Tuning a nanobody against a plant thioredoxin

The site on this flowering-plant thioredoxin posed a mixed chemical problem. Its strands offered backbone groups that needed well-aligned hydrogen-bond partners, while hydrophobic side chains lay close to acidic ones. A binder had to cover the greasy surface without leaving polar groups buried and unpaired.

The target sequence: MGANFSMVESESGPSRVVIDFSATWCGPCQFIEPTFKELSSKYTNVDFVKIDVDELEAVAQEFAVEAMPTFIFVKKGKVVDKVVGARKDELQTKIEKHRT

The starting nanobody: QVQLQESGGGLVQAGGSLRLSCAASGTTSSINVMGWYRQAPGKERELVAGILSRSLLLYADSVKSRFTISRDNAKNTVYLQMNSLKPEDTAVYYCAAALADFGSKAYWGQGTQVTVSS

Co-folded model of the target and the binder:
């Protein structure tokens, strides 16, 4: 389950990606959404992507998402960290940690 | 209305190649996240390859190195180049995409048949 996929960097070169796994019924997801948007405007060299776990559930299963929101940090095609829950300070701290 | 349309399927001999296209119409929103899925008779639909961001692609291990996903943002179109095809790749292939905004609904195409003869 989940171990049957490989991540590959695209032609545009190495980048940092933060994936927000969320659901429309998820109150904590709605609570942190303004912060996620604000951070996406601040860190323009990081790709911020939101995936609805009910719409693209195969992707969420691949990353073993069990609670919403879950933020997965990818650097050079590898998962390097995650934040579980609507934890605004931890989210920003980990973006800063992995930007270098 | 947002529509996704697959094309490029067909019958090919084992070892051959096909290129699938998935074009989005009815929107000016960029495709943010998308995937190619396939469903063989009697099996569950499975993710084959995906674009998770401009810099991050995802491939099922069963197709890695044989299939290549790419996109043309100007045309709002995503491609799946399928090389070294095997009979086991026979399936209906679907594209699914979420548009670039928070809370976007995923849209699905109608599917295109790929048949690989032995």
């Amino acid at each position: 389950m989940g171990a049957n996929f490989s991540m590959v960097e695209s032609e545009s070169g190495p980048s940092r990606v933060v994936i927000d796994f969320s659901a429309t019924w998820c109150g904590p997801c709605q609570f942190i959404e303004p912060t996620f948007k604000e951070l996406s405007s601040k860190y323009t060299n990081v790709d911020f992507v939101k995936i609805d776990v009910d719409e693209l559930e195969a992707v969420a299963q691949e990353f073993a998402v069990e609670a919403m929101p879950t933020f997965i940090f990818v650097k050079k095609g590898k998962v390097v960290d995650k934040v579980v829950g609507a934890r605004k300070d931890e989210l920003q701290t980990k973006i800063e940690k992995h930007r270098t | 209305q947002v529509q996704l349309q697959e094309s490029g399927g067909g019958l090919v001999q084992a070892g051959g190649s096909l290129r699938l296209s998935c074009a989005a119409s009815g929107t000016t929103s960029s495709i943010n996240v998308m995937g190619w899925y396939r469903q063989a008779p009697g099996k569950e639909r499975e993710l084959v390859a995906g674009i998770l961001s401009r810099s991050l692609l995802l491939y099922a291990d069963s197709v890695k190195s044989r299939f290549t996903i790419s996109r043309d943002n100007a045309k709002n179109t995503v491609y799946l180049q399928m090389n070294s095809l095997k009979p086991e790749d026979t399936a209906v292939y679907y594209c699914a995409a979420a548009l670039a905004d928070f809370g976007s609904k995923a849209y699905w195409g109608q599917g295109t048949q790929v048949t690989v003869s032995s």

All structures and effects described here were computed with a structural model, and remain plausible but untested predictions. Positions are numbered sequentially along each chain, not by an antibody scheme. Each round mutated the parent sequence, meaning the best nanobody up to that point.

Round 1. According to the structural model, combining N to D at position 32, R to S at position 54 and L to Y at position 56 greatly decreased binding to the target. In the parent sequence, N32 in CDR1 had no stable partner. In CDR2, R54 formed a salt bridge with target D47 and backbone hydrogen bonds to target S10 and S12, while L56 rested against target M7 and V74. The mutant could not be placed reliably, so no single mutation could be blamed, and all were discarded.

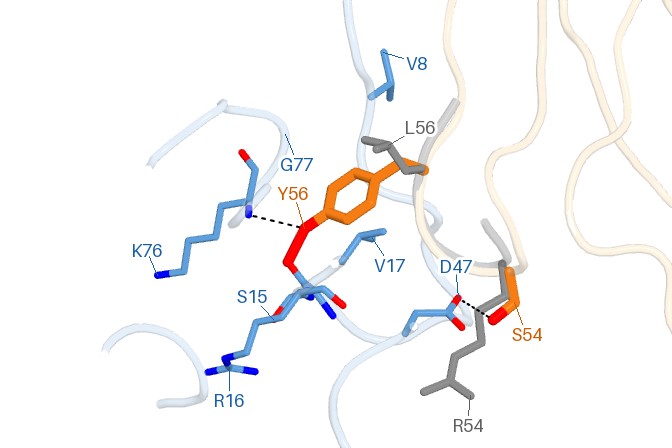
L to Y at position 56 and R to S at position 54 near target V8, V17 and D47, with old side chains gray, new ones orange and target residues blue. The close-ups each come from a single predicted structure, whose polar contacts are dashed; the description keeps to bonds found in a majority of the models.

Round 2. Let's talk about N to Q at position 32, L to S at position 99 and S to G at position 104. Together they helped predicted binding. Unlike N32, binder Q32 hydrogen-bonded to the backbone of target F48 and K50 and lay against target V49. In CDR3, position 99 still had no lasting contact, and position 104 only grazed the target. Glutamine's extra methylene plausibly brought its amide within reach of the strand, although that mutation was not tested alone. Despite some losses, including the hydrogen bond from binder S53 to target D47, this became the parent sequence.

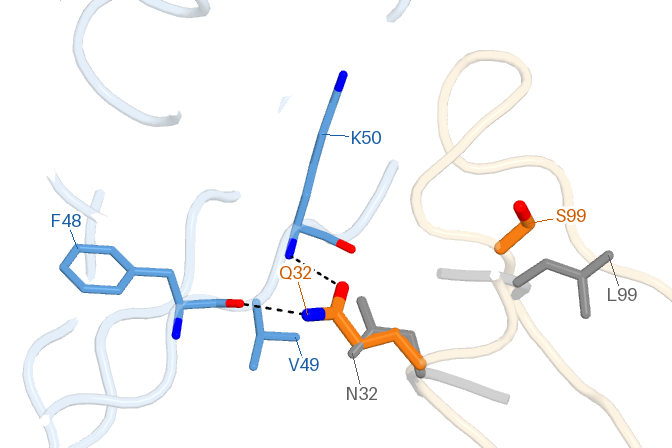
N to Q at position 32 and L to S at position 99, with target F48, V49 and K50.

Round 3. What was modeled in this case was L to F at position 56, and it appeared to impair binding. The leucine had touched target M7, V17 and V74. The ring lost V17 but reached target I19, F63 and G77 as well. The wider contact did not explain the decline, though a rigid ring may have fitted less comfortably. Leucine stayed.

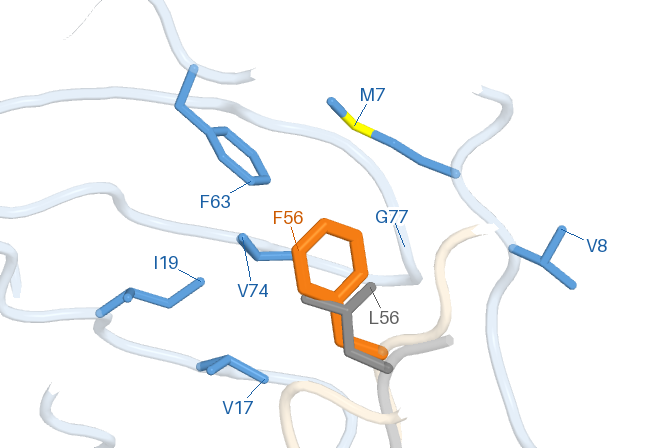
L to F at position 56, with target M7, V17, I19, F63 and V74.

Round 4. According to the structural model, R to W at position 54 decreased binding. Tryptophan preserved the backbone hydrogen bonds to target S10 and D47, but gave up arginine's salt bridge to D47 and its contact with target P14. A flexible, positive side chain probably suited this acidic spot better than a bulky neutral ring, and arginine was retained.

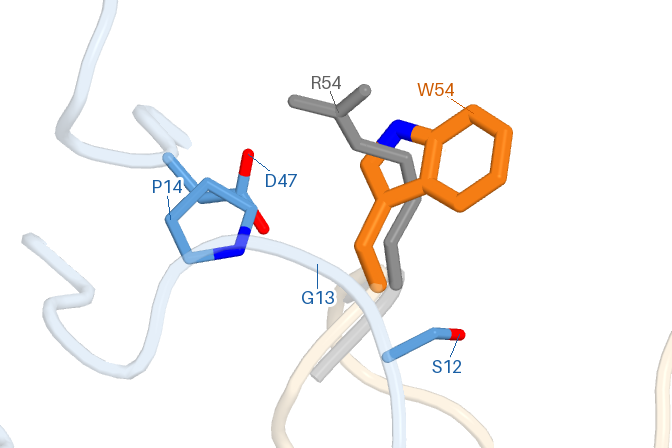
R to W at position 54, with target S12, G13, P14 and D47.

Round 5. Let's talk about K to Y at position 105. It hurt predicted binding badly and was dropped. This CDR3 lysine had only brushed target E55, and tyrosine found no stable partner. Elsewhere, binder L52 lost contact with target V59. Attraction between lysine and glutamate may have mattered, but such small contact changes did not account for so large an effect.

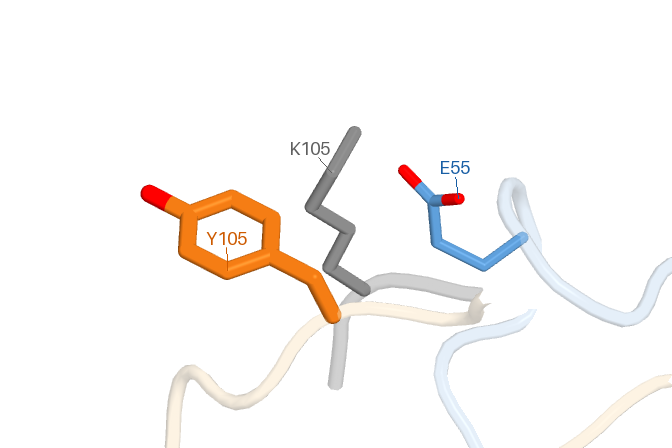
K to Y at position 105, with target E55.

Round 6. What was modeled here was L to F at position 57, and it appeared to leave binding about the same. The backbone hydrogen bond with target V8 survived, while the side chain's contact moved from target V8 to S10. This suggested that the main chain mattered more than the choice between these hydrophobic groups. The parent sequence was unchanged.

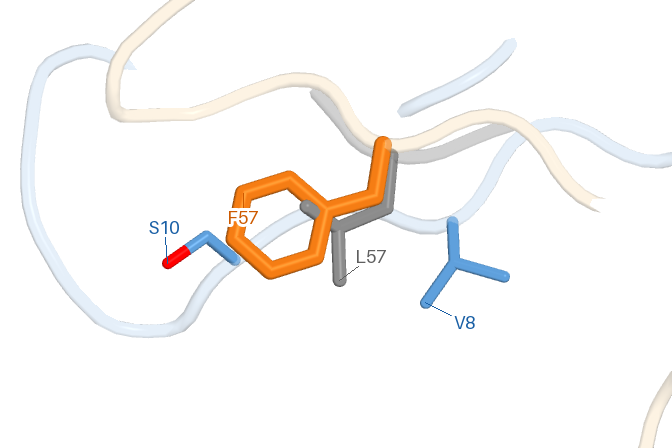
L to F at position 57, with target V8 and S10.

Round 7. According to the structural model, Y to T at position 59 decreased binding. Tyrosine had paired its backbone with that of target S6 and leaned on target V8. Threonine did neither, and merely skimmed target N4. A side-chain swap had thus cost a main-chain bond, perhaps loosening CDR2 from the target strand. Tyrosine remained.

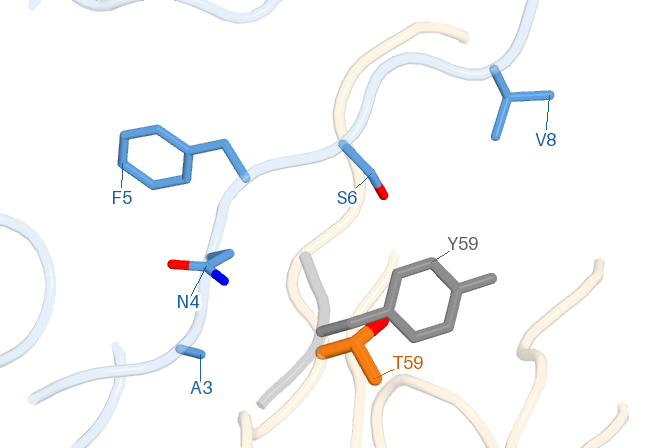
Y to T at position 59, with target N4, S6 and V8.

Round 8. Let's talk about S to P at position 53, L to E at position 57 and Y to M at position 59. This set hurt predicted binding severely and was rejected. Binder S53 had sat against target V17 and D47, while binder L57 and Y59 paired with the target backbone at V8 and S6. No dependable complex emerged for the mutant. Proline's rigidity or a new charge beside target V8 could have interfered, but neither was isolated.

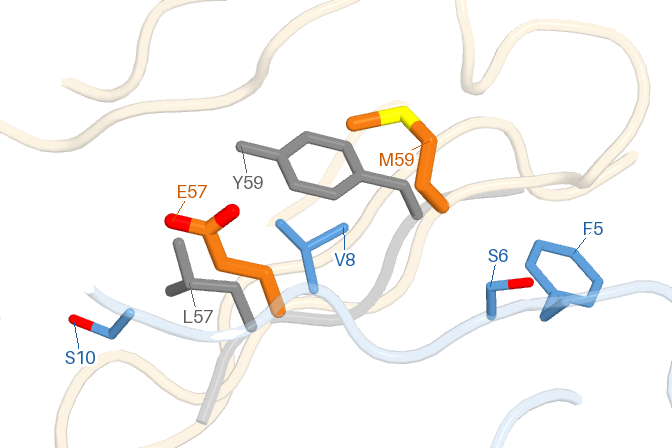
L to E at position 57 and Y to M at position 59, with target S6, V8 and S10.

Round 9. What was modeled in this case was S to Y at position 53, S to L at position 55 and G to K at position 104, and the combination appeared to impair binding greatly. Binder S55 had hydrogen-bonded to the target loop at S10, S12 and P14, and binder G104 had lightly touched target D52 and E55. The mutant's placement was too uncertain to interpret. Every mutation enlarged a small residue, so crowding was one possible cause. None was kept.

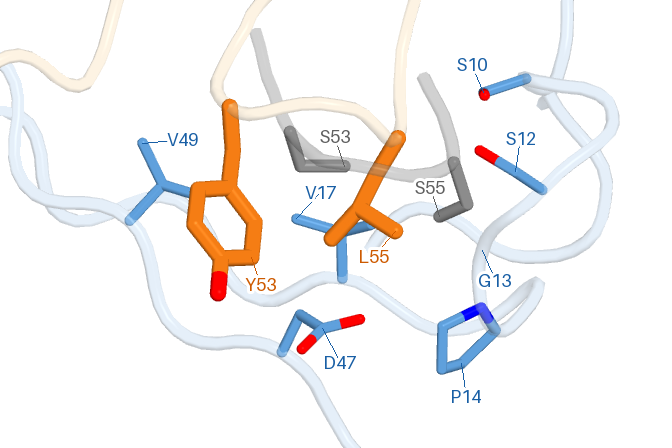
S to L at position 55 and S to Y at position 53, with target S10, P14, V17 and D47.

Round 10. According to the structural model, S to G at position 53 increased binding. Serine had pressed against target V17 and D47, whereas glycine scarcely reached target D47 and V49. The gains lay elsewhere: binder V33 and L52 met target I51, and binder L58 traded target F5 for F63, although binder R54 lost its backbone bond to target S10. Glycine's small size and flexibility may have let its hydrophobic neighbors settle. This became the parent sequence.

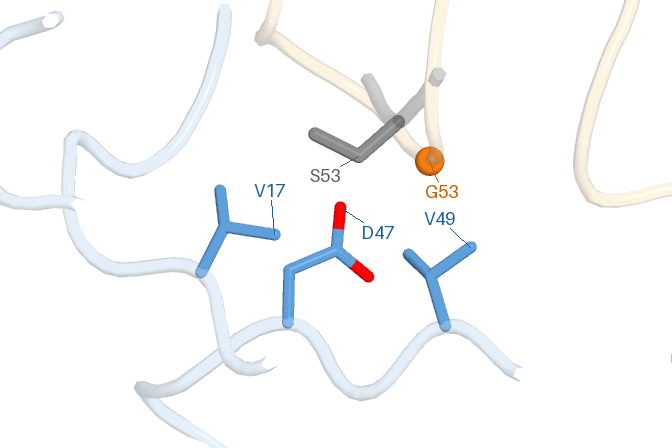
S to G at position 53, with target V17, D47 and V49.

Round 11. Let's talk about L to P at position 58. It hurt predicted binding sharply. Leucine had covered target M7 and F63, but proline made only glancing contact with target E62. The nanobody shifted, gaining some contacts while losing others, including the hydrogen bond from its Q32 to target K50. Proline probably removed a hydrophobic anchor and constrained the backbone, and it was not carried forward.

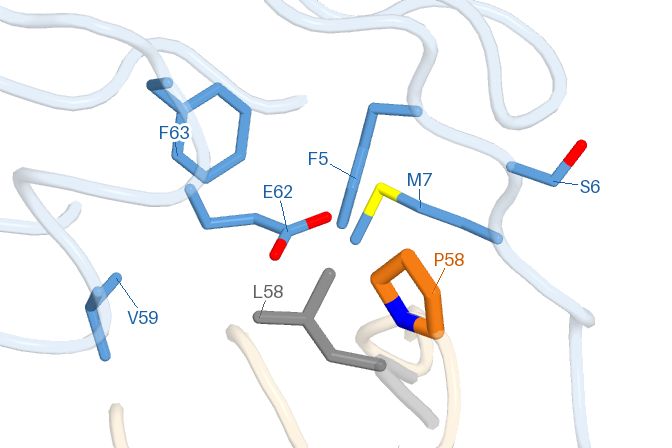
L to P at position 58, with target M7, E62 and F63.

Round 12. What was modeled here was G to E at position 53, R to K at position 54 and L to S at position 56, which together appeared to impair binding severely. Binder G53 and R54 had lain beside target D47, and binder L56 against target M7 and V74. No trustworthy arrangement was found for the mutant, so repulsion from D47 and lost hydrophobic contact were only candidate explanations. The parent sequence stood.

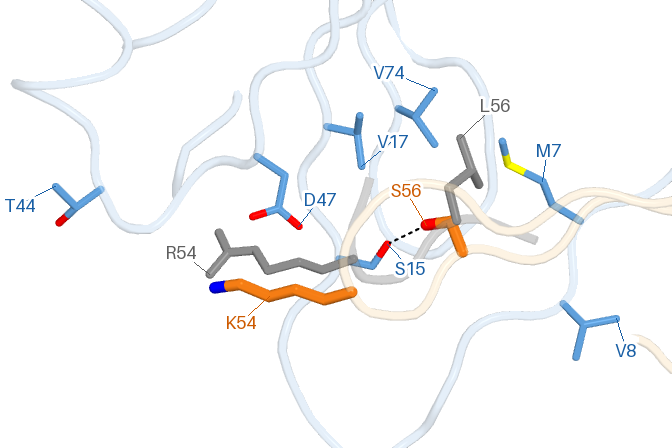
L to S at position 56 and R to K at position 54, with target M7, D47 and V74.

Round 13. According to the structural model, Y to R at position 59 left binding essentially unaffected. Arginine lost tyrosine's contact with target V8, and binder K64 let go of target S6, but the backbone bond between position 59 and S6 persisted. Since threonine had lost that bond and fared worse, the pairing seemed more important than the aromatic ring. The parent sequence kept tyrosine.

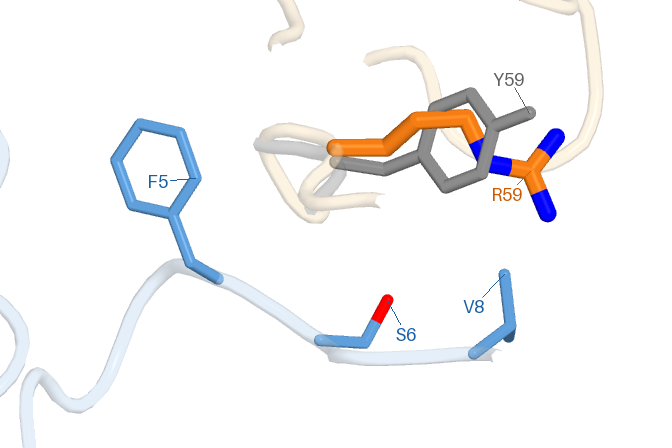
Y to R at position 59, with target F5, S6 and V8.

Round 14. Let's talk about K to L at position 105. It hurt predicted binding greatly and was discarded. Lysine's faint contact with target E55 vanished, and binder A98 came away from target L56. Both an aromatic and an aliphatic replacement had now done poorly, which pointed toward a role for the positive charge, though the contacts alone could not establish it.

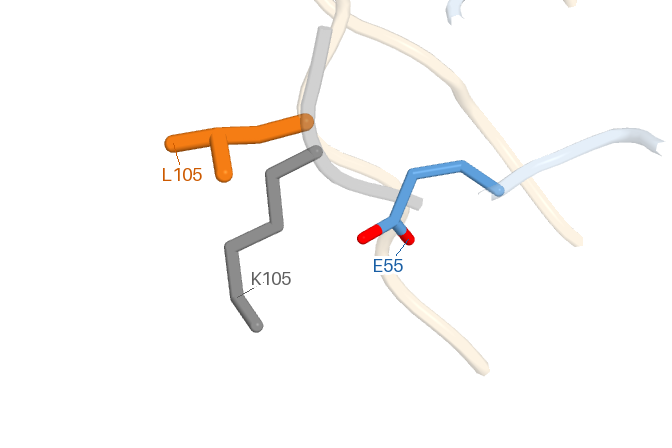
K to L at position 105, with target E55.

Round 15. What was modeled in this case was R to M at position 54, L to P at position 57 and G to S at position 104, and the set appeared to impair binding greatly. Binder M54 and P57 kept backbone bonds to target D47 and V8 but lost contact with target P14 and S10, respectively. Binder S104 just grazed target E55. Hydrogen bonds from binder Q32 to target F48 and binder S55 to target S10 also disappeared, suggesting a wider disturbance that could not be pinned on one mutation. None was adopted.

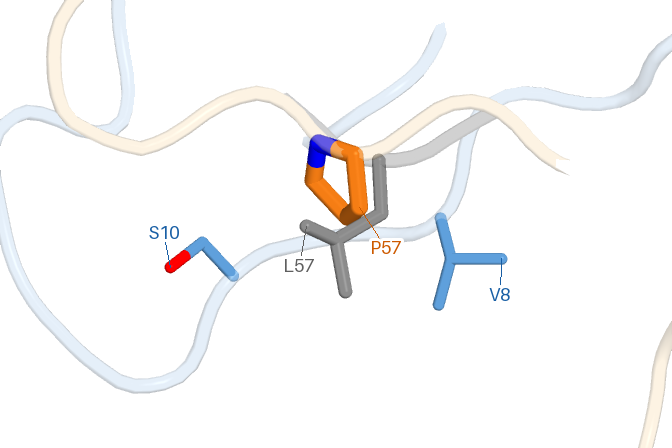
L to P at position 57, with target V8 and S10.

Round 16. According to the structural model, L to I at position 52 increased binding. Leucine had contacted target I51, V59 and F63, while isoleucine kept F63 and turned to target I19 and V49 on the strands. The two residues are isomers, so the benefit probably came from shape, with a branch nearer the backbone fitting this hydrophobic patch better. The mutation was kept.

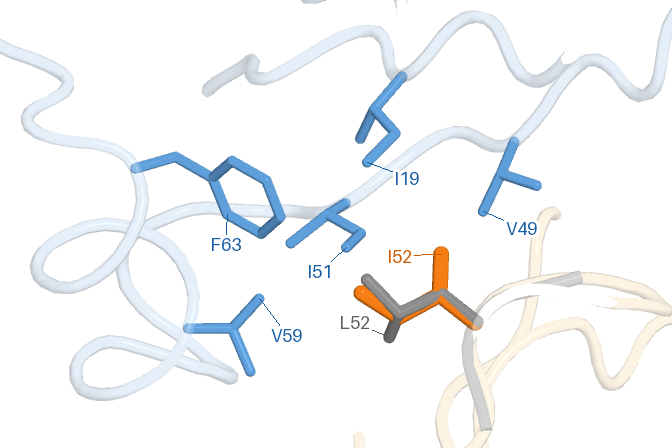
L to I at position 52, with target I19, V49, I51, V59 and F63.

The best design came from round 16 and carried Q32, I52, G53, S99 and G104. It was predicted to bind far better than the starting nanobody, with a confidently modeled interface.

The final sequence: QVQLQESGGGLVQAGGSLRLSCAASGTTSSIQVMGWYRQAPGKERELVAGIIGRSLLLYADSVKSRFTISRDNAKNTVYLQMNSLKPEDTAVYYCAAASADFGGKAYWGQGTQVTVSS

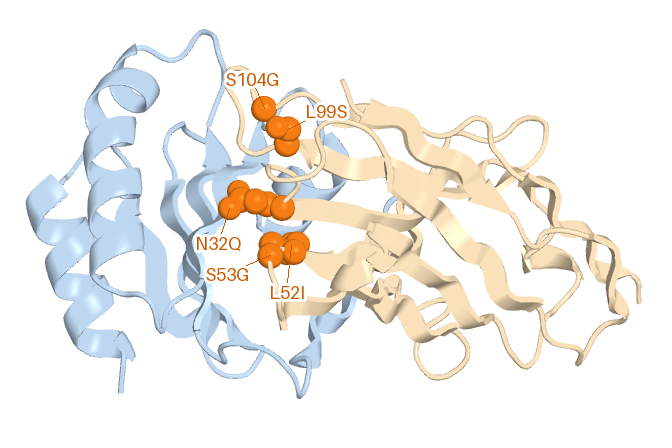
The whole final complex, with the target pale blue, the binder pale orange and side chains that differ from the start as orange spheres.

For this target, the predictions favored a binder whose backbone at positions 55, 57, 59 and 61 paired with target S10, V8, S6 and N4, with some side-chain freedom at 57 and 59. They favored aliphatic residues over the hydrophobic patch: binder I52 against target I19, V49 and F63, binder L56 against target M7 and V74, and binder L58 against target F5, M7 and F63. Around that core, they preferred glutamine at 32 reaching the target backbone, glycine at 53, arginine at 54 beside target D47 and lysine at 105 near target E55. They disfavored bulky rings at 54 and 56, proline at 58, threonine at 59 and uncharged, hydrophobic replacements at 105, as well as every tested combination that altered several CDR2 residues at once.